# Interface mutations in a minibinder against a GIY-YIG domain-containing protein

The binder covers a largely helical patch on a GIY-YIG domain-containing protein from Hyphomonadaceae. Alanines and larger hydrophobic side chains make up much of this surface, alongside histidines and arginines. All structures and binding outcomes described here are computed, and none has been measured.

Target sequence: MSTCNWLGVEAVMLPVGQPLTPRQRHLLDGRGNYVMARVDGAGLNYALYTGIAEDLAERLLGDDHEKWPRAQEYGVTHVHVVRIDDGAQSRDLETVLRYHFAPPLQDQPRPLHATAFHAANRIGMRDVAIRALAAHAAAEATRRVGRPRPYVNALAGVR

Starting binder sequence: MTLEELKAKYKRLSKYLDELMEQFYDDDKTEEEKLEIDEEILRTIIKLYRTWAAMEAAEAAQQ

Modelled complex:
């Protein structure tokens, strides 16, 4: 199974619109976090929307998720998933991912720096968050003014 | 700066960051005060990252 990395958390990449293997399907039997993503021909991941569910299968395998139409417009190819049984940890990880990836389909404003850092501390991601937030701020400062921001799903080159 | 001095700076900044986090969640803060603290939190995180990078460079130079 293909995987990707969310700030040190390994997520499984599930293609949209294809039958799941029994092993892939089993991953959806429980609580966790997900990212609707576009994976391009070079293998780069672009986060379109991040969420949580008490039952990943119920949330993701139907066609009634309210973000699917917009995600399809943005070229969604995969849903990346992580099983997290603890609801508080799942909510904290979502806050961190909303902050760091800033997916274009989120309805709510990006969390404040303090809010994201607090969530990262509670789930043991303090040092990774320090490096990721600083690298993100530096990248924002060098981005060309007036050009659309590309959708990027990774901490490529952060170290 | 020496590696030991950089490590001490990192520890000092990390303690300062914890103090800022306590201030941010203090019920006595106005919304404007929270936003100012939030910006100082980011500035402190950037300093921590720069100090960490300098520590990595100093460690590499010892090898």
């Amino acid at each position: 199974m293909s995987t990707c990395n969310w700030l040190g958390v390994e997520a499984v990449m599930l293609p949209v619109g294809q039958p799941l293997t029994p092993r892939q399907r089993h991953l959806l039997d429980g609580r966790g976090n997900y990212v609707m993503a576009r994976v391009d021909g070079a293998g780069l991941n672009y986060a379109l929307y991040t969420g949580i569910a008490e039952d990943l299968a119920e949330r993701l395998l139907g066609d009634d998720h309210e973000k699917w139409p917009r995600a399809q417009e943005y070229g969604v190819t995969h849903v990346h998933v992580v099983r997290i049984d603890d609801g508080a940890q799942s909510r904290d990880l979502e806050t961190v991912l909303r902050y760091h990836f800033a997916p274009p389909l989120q309805d709510q404003p990006r969390p404040l720096h303090a809010t994201a850092f607090h969530a990262a501390n509670r789930i043991g991601m303090r040092d990774v968050a320090i490096r990721a937030l600083a690298a993100h701020a530096a990248a924002e400062a060098t981005r060309r003014v007036g050009r659309p921001r590309p959708y990027v799903n990774a901490l490529a080159g952060v170290r | 700066m020496t590696l030991e001095e950089l490590k001490a700076k990192y520890k000092r900044l990390s303690k300062y960051l914890d103090e800022l986090m306590e201030q941010f969640y203090d019920d006595d803060k106005t919304e404007e005060e929270k936003l100012e603290i939030d910006e100082e939190i980011l500035r402190t995180i950037i300093k921590l990252y720069r100090t960490w990078a300098a520590m990595e460079a100093a460690e590499a130079a010892q090898q």

The patch runs from Leu112 to Ala137 of the target. Helix 1 of the 63-residue binder lies against target Leu112, Ala114, Phe117, His118 and Arg126, while helix 2 reaches from Leu112 and His113 across to Ile130, Arg131 and Ala134. Each variant is compared with its parent, the best design at that point. All mutations are in the binder.

## 1. S14V

S14V is predicted to bind far worse than the starting design. Binder Ser14 hydrogen-bonds to target Arg126, with backbone as well as side-chain atoms involved, whereas valine only grazes that residue. The loss of a polar partner for the arginine is the likely cause.

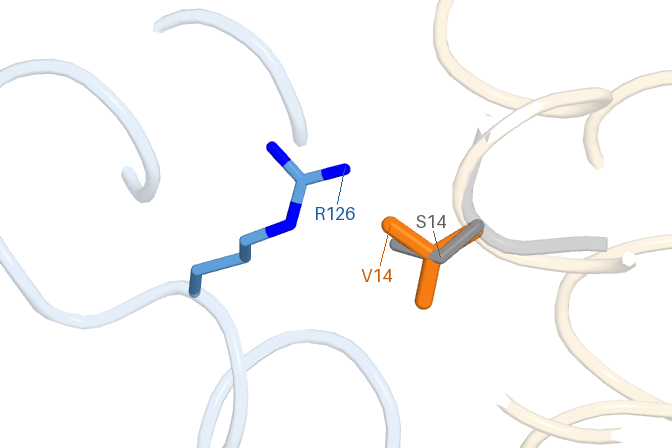
S14V beside target Arg126, with the old side chain in gray, the new one in orange and the target in blue. These views use one predicted model apiece and draw its polar contacts as dashes; the text counts only contacts that most of the models share.

## 2. F24A

F24A yields a much poorer predicted binder. Binder Phe24 rests against target Leu112 and Ala114, but alanine hardly reaches Ala114, and binder Leu35 also loses Leu112. Other contacts rearrange, including a new hydrogen bond from binder Tyr10 to target Asp127, apparently without making up for the missing ring.

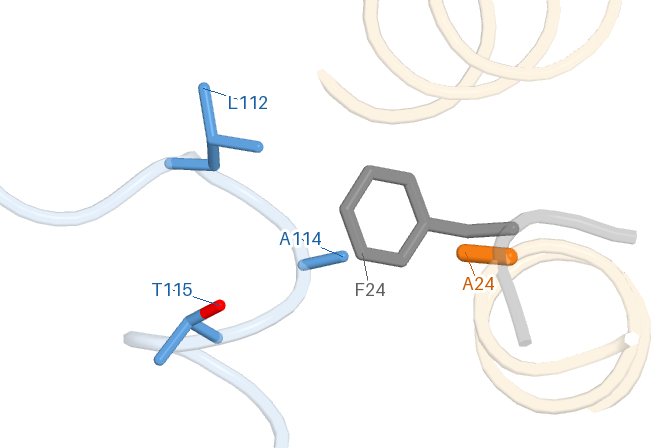
F24A with target Leu112, Ala114 and Thr115.

## 3. D18S

The D18S variant scores below the parent. Binder Asp18 forms a salt bridge with target Arg126, while serine has no stable contact with the target. Being shorter and uncharged, it is probably unable to hold the arginine.

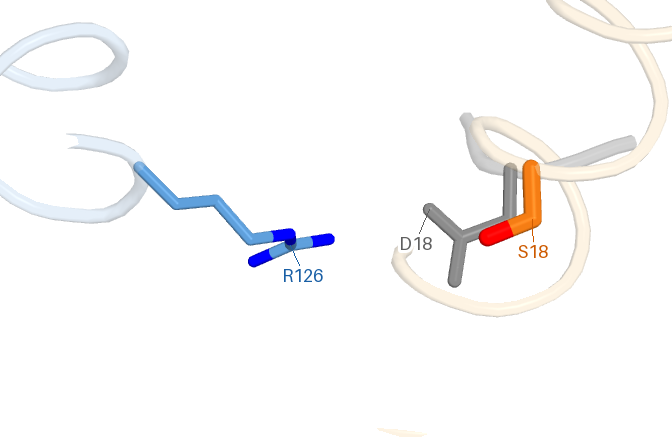
D18S beside target Arg126.

## 4. F24I

With F24I, the design is predicted to bind far worse. Isoleucine keeps the contact with target Ala114, but both it and binder Leu35 lack contact with Leu112. The bond from binder Tyr10 to target Asp127 appears again. Together with F24A, this suggests that hydrophobicity alone is insufficient and that position 24 needs the reach to cover Leu112.

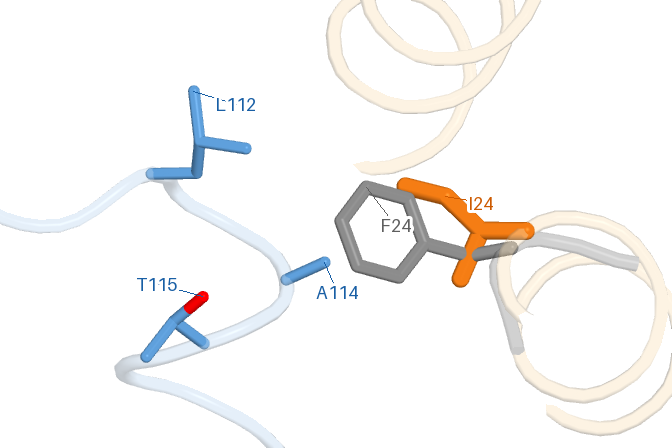
F24I with target Leu112, Ala114 and Thr115.

## 5. D18N, Y25R and L48R

Combining D18N, Y25R and L48R gives a far poorer predicted binder. In the parent, Asp18 pairs with target Arg126, Tyr25 lies against His118, and Leu48 meets Ile130. The variant cannot be placed reliably on the target, so its contacts are unknown. Removing an acid and adding two arginines may be unfavorable against an arginine-bearing surface, but no single mutation can be blamed.

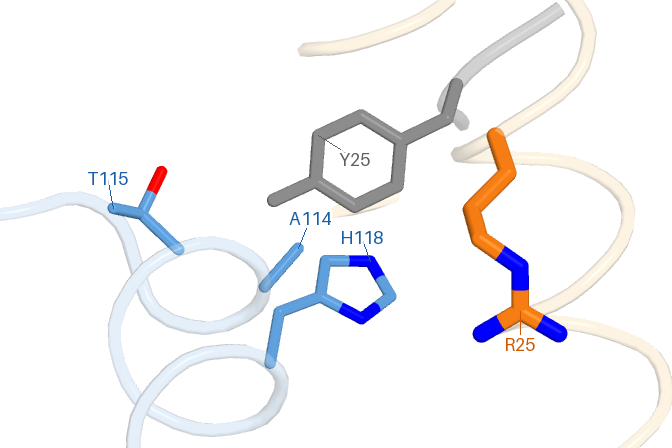
Y25R with target Ala114, Thr115 and His118.

## 6. D38L

D38L scores far below the parent. Binder Asp38 sits against target Leu112 and His113 and hydrogen-bonds to the backbone of His113 and Ala114. These last two residues begin a target helix, where exposed backbone NH groups typically suit a carboxylate. Leucine cannot accept such bonds, which may explain why the variant has no dependable modelled position.

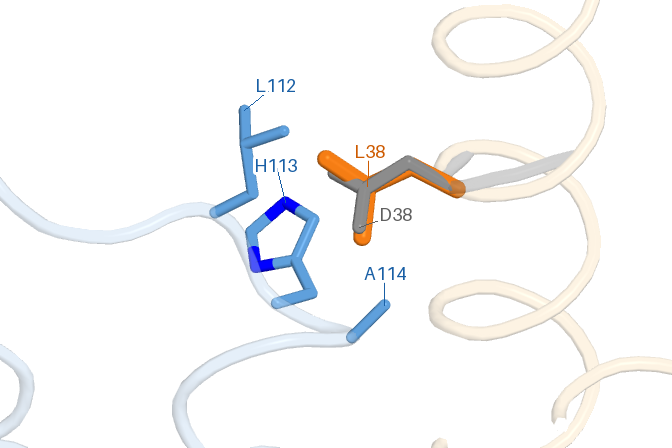
D38L superimposed on the parent's pose, with target Leu112, His113 and Ala114.

## 7. I45L, I46V and L48S

The variant carrying I45L, I46V and L48S is predicted to bind worse. Leucine at binder position 45 retains target Phe117, Ile130 and Leu133 but loses Ala134. Binder Val46 and Ser48 only brush Ala134 and Ile130, respectively, where the original residues pack. Thinner hydrophobic coverage along helix 2 is a plausible cause, although the individual effects cannot be separated.

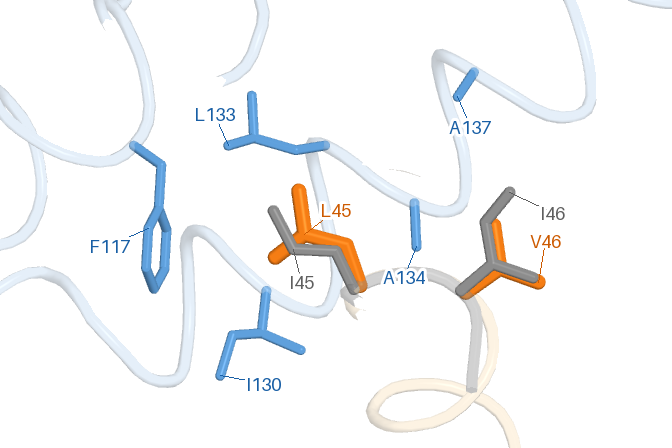
I45L and I46V with target Phe117, Ile130, Leu133, Ala134 and Ala137.

## 8. D38F

D38F makes the design a much poorer predicted binder. No reliable bound arrangement emerges, and phenylalanine has no side-chain acceptor to replace the bonds from Asp38 to the backbone of target His113 and Ala114. An aromatic and an aliphatic replacement thus fare alike, which points to a need for hydrogen bonding at this position.

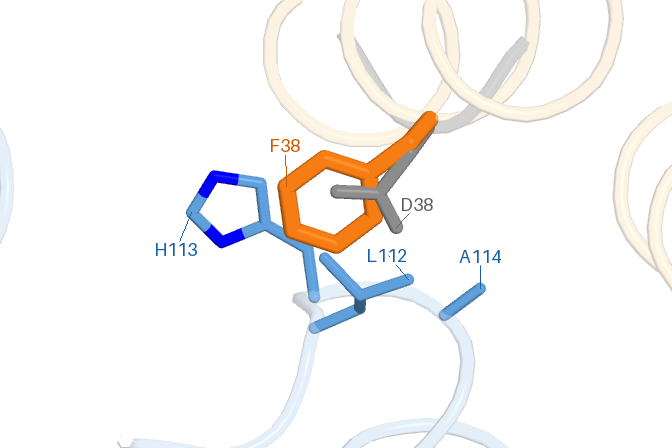
D38F overlaid on the parent's pose, with target Leu112, His113 and Ala114.

## 9. L17F, F24L and D38P

Together, L17F, F24L and D38P score far below the parent. They alter the residues that meet target Phe117 and the stretch from Leu112 to Ala114, and the variant's placement is uncertain. Proline removes the carboxylate of binder Asp38 and may also distort helix 2, though either of the other mutations could contribute.

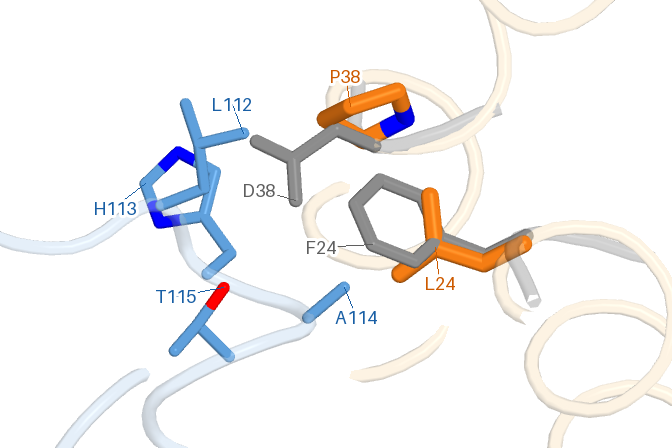
D38P and F24L laid onto the parent's pose, with target Leu112, His113, Ala114 and Thr115.

## 10. L42T

The L42T variant is predicted to bind much worse. Binder Leu42 spans target His113 and Ala137, and with threonine there is no trustworthy model of the complex. Threonine is shorter, more polar and less favorable in a helix, so it may weaken both the packing and the structure that supports it.

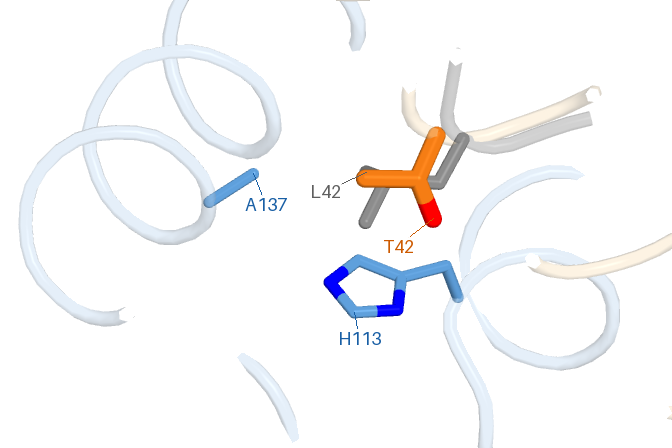
L42T with target His113 and Ala137.

## 11. D18E

D18E gives a poorer predicted binder. Glutamate keeps the negative charge but loses the salt bridge to target Arg126, and a hydrogen bond from binder Ser14 to that arginine also disappears. Read with D18S, this suggests that both the charge and the length of aspartate matter. The starting design remains the parent.

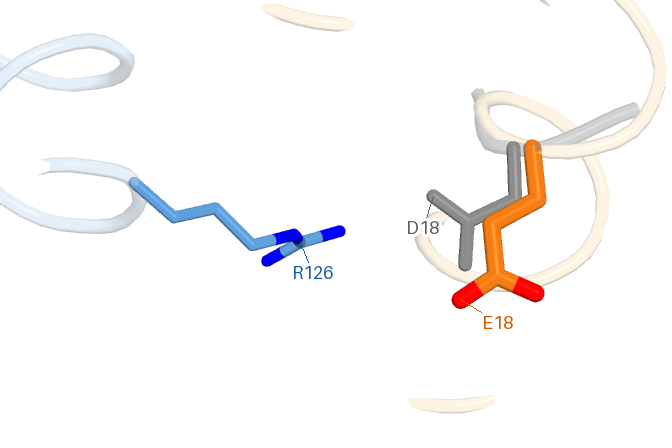
D18E beside target Arg126.

## 12. I41V

I41V scores above the parent and is carried forward. Isoleucine and valine both pack against target Ala114, so the contacts do not explain the gain. The smaller side chain may simply fit more easily there.

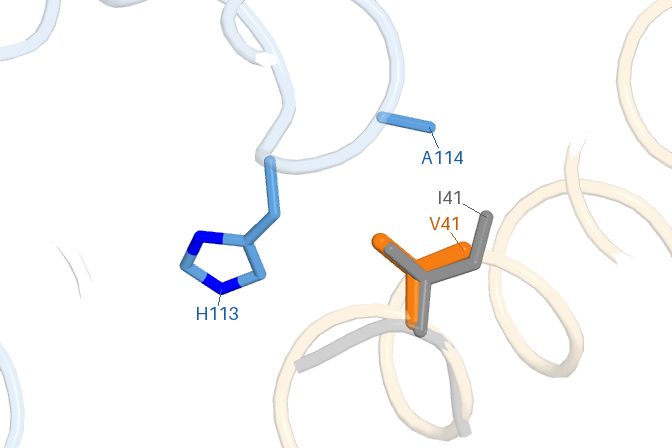
I41V with target His113 and Ala114.

## 13. Y25F

Y25F is predicted to bind about as well as the parent, which now contains Val41. Either ring lies against target His118, suggesting that the tyrosine hydroxyl adds little. The parent keeps Tyr25.

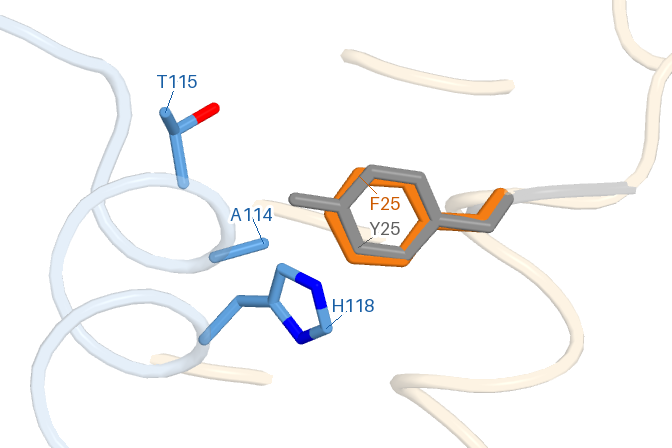
Y25F with target Ala114, Thr115 and His118.

## 14. L35K

L35K scores roughly level with the parent and is not retained. Binder Leu35 touches target Leu112, whereas lysine makes no lasting target contact. This contact therefore appears dispensable, so its loss in F24A and F24I is unlikely by itself to explain those outcomes.

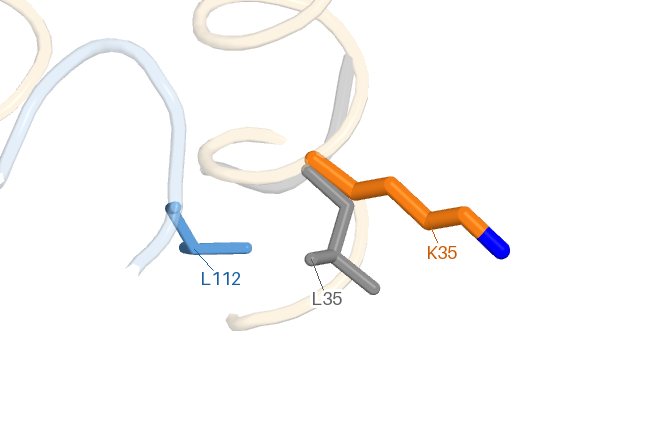
L35K beside target Leu112.

## 15. L17N

L17N produces a far poorer predicted binder. Binder Leu17 packs against target Phe117, but asparagine makes only marginal contact, and binder Ile45 also loses target Ile130. A polar amide is probably a poor match for the nonpolar ring, and the disturbance seems to extend to helix 2.

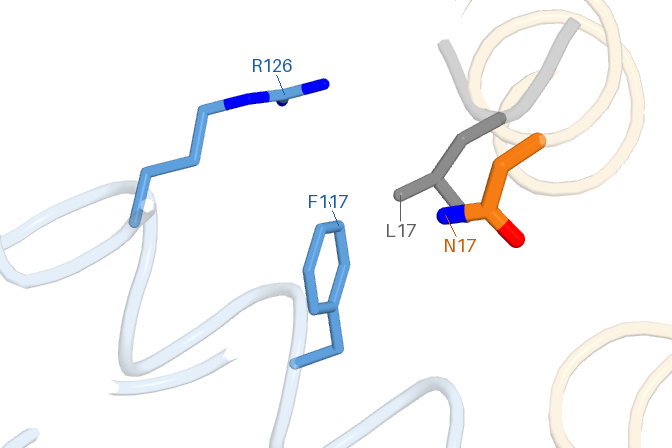
L17N with target Phe117 and Arg126.

## 16. S14N, L17V and M21L

With S14N, L17V and M21L, the design is predicted to bind better and becomes the parent. Binder Asn14 preserves the hydrogen bonding to target Arg126, and Val17 stays against Phe117. Binder Leu21 keeps methionine's contacts with target Ala114 and Phe117, though not His118 in this model.

Unlike S14V and L17N, these mutations conserve the polar or hydrophobic character of each position, which may be why they are tolerated. No new contact accounts for the gain, and it cannot be assigned to any one mutation.

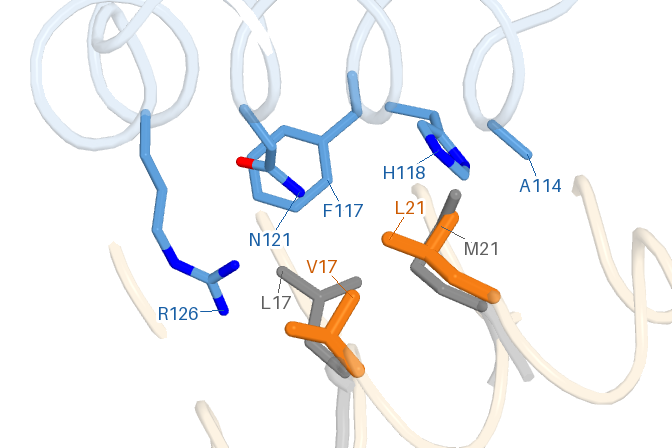
M21L and L17V with target Ala114, Phe117, His118, Asn121 and Arg126.

## 17. L35P, D38A and I46Q

The combination of L35P, D38A and I46Q scores far below the new parent. In that parent, Leu35 meets target Leu112, Asp38 bonds to the backbone of His113 and Ala114, and Ile46 lightly touches Ala137. The variant's binding mode is unresolved. Loss of the carboxylate fits the other results at position 38, but a proline in helix 2 and a polar residue at 46 may add to the cost.

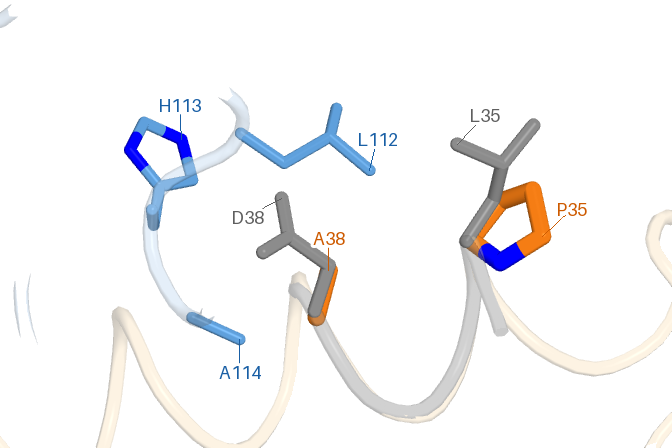
D38A and L35P superimposed on the parent's pose, with target Leu112, His113 and Ala114.

## 18. Y49D

Y49D gives a better predicted binder and is kept. Binder Tyr49 lies against target Arg131 and Ala134. Aspartate maintains the Ala134 contact and forms a salt bridge with Arg131, while binder Ile46 settles against target Ala137. Charge pairing probably suits this arginine better than contact with an aromatic ring does.

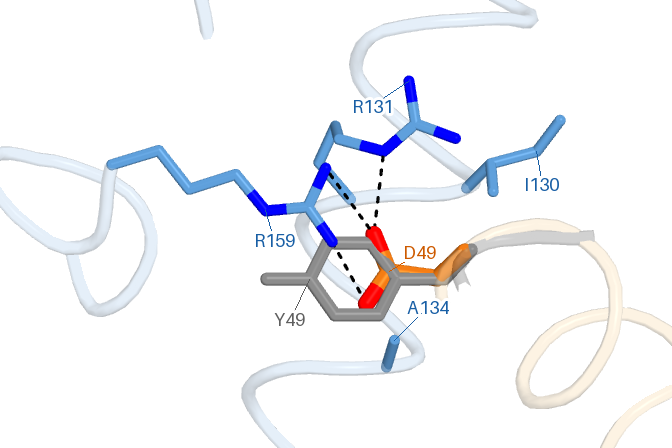
Y49D with target Ile130, Arg131, Ala134 and Arg159.

## 19. V17F, I45F and A57K

The variant with V17F, I45F and A57K is predicted to bind far worse and is not carried forward. In the parent, Val17 and Ile45 both meet target Phe117, Ile45 also contacts Ile130 and Leu133, and Ala57 has no persistent target contact. Two added rings might overcrowd the area around Phe117, but the variant has no reliable pose and the mutations are not tested separately.

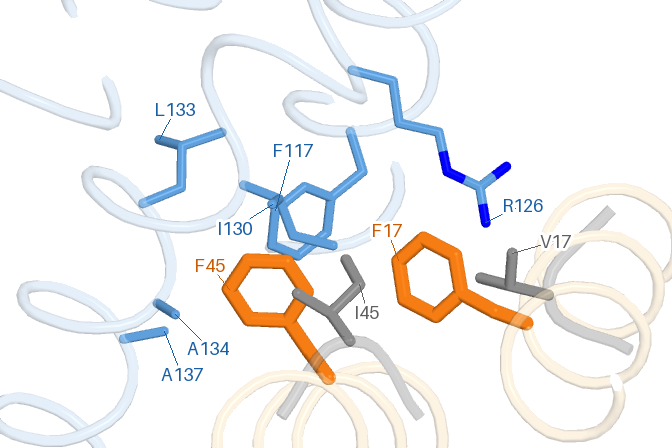
I45F and V17F with target Phe117, Arg126, Ile130, Leu133, Ala134 and Ala137.

## Final design

The best design is variant 18, which carries S14N, L17V, M21L, I41V and Y49D. It is predicted to bind far better than the starting design. Its interface is modelled with confidence, and in this model binder Leu21 also reaches target His118.

Final binder sequence: MTLEELKAKYKRLNKYVDELLEQFYDDDKTEEEKLEIDEEVLRTIIKLDRTWAAMEAAEAAQQ

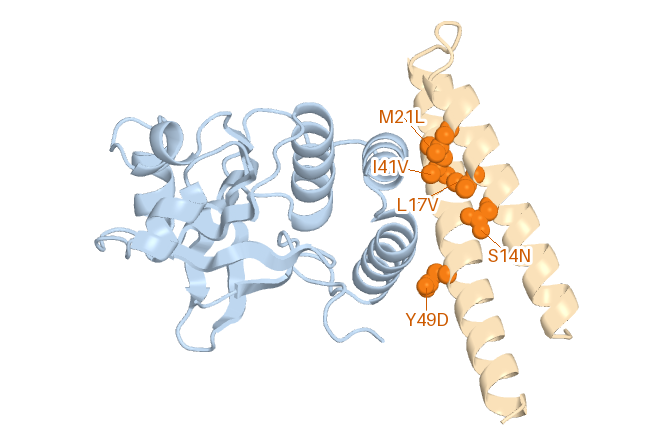
The final complex, with the target in pale blue, the binder in pale orange and the side chains that differ from the start as orange spheres.

## What the target wants from a binder

The predictions favor a hydrophobic center with well-placed polar groups around it. Binder Asp38 bonds to the target backbone at His113 and Ala114. Target Arg126 is best served by aspartate at binder position 18, with a hydrogen-bonding serine or asparagine at 14. Aspartate at 49 supplies a charged partner for target Arg131.

In the center, the favored binder side chains are aliphatic and moderate in size: valine or leucine at 17, leucine or methionine at 21, valine at 41, leucine at 42 and isoleucine at 45. Together they cover target His113, Ala114, Phe117, Ile130 and Leu133. Phenylalanine at binder position 24 covers target Leu112, and binder Ile46 and Leu48 may support the packing, although they change only alongside other mutations. Position 25 accepts tyrosine or phenylalanine, and position 35 tolerates lysine.

The predictions disfavor hydrophobic replacements at 14 and 38, polar ones at 17 and 42, smaller side chains at 24, and even the conservative change to glutamate at 18. Prolines in helix 2, added bulk around target Phe117 and arginines at binder positions 25 and 48 also appear unfavorable, but that evidence comes only from combined mutations.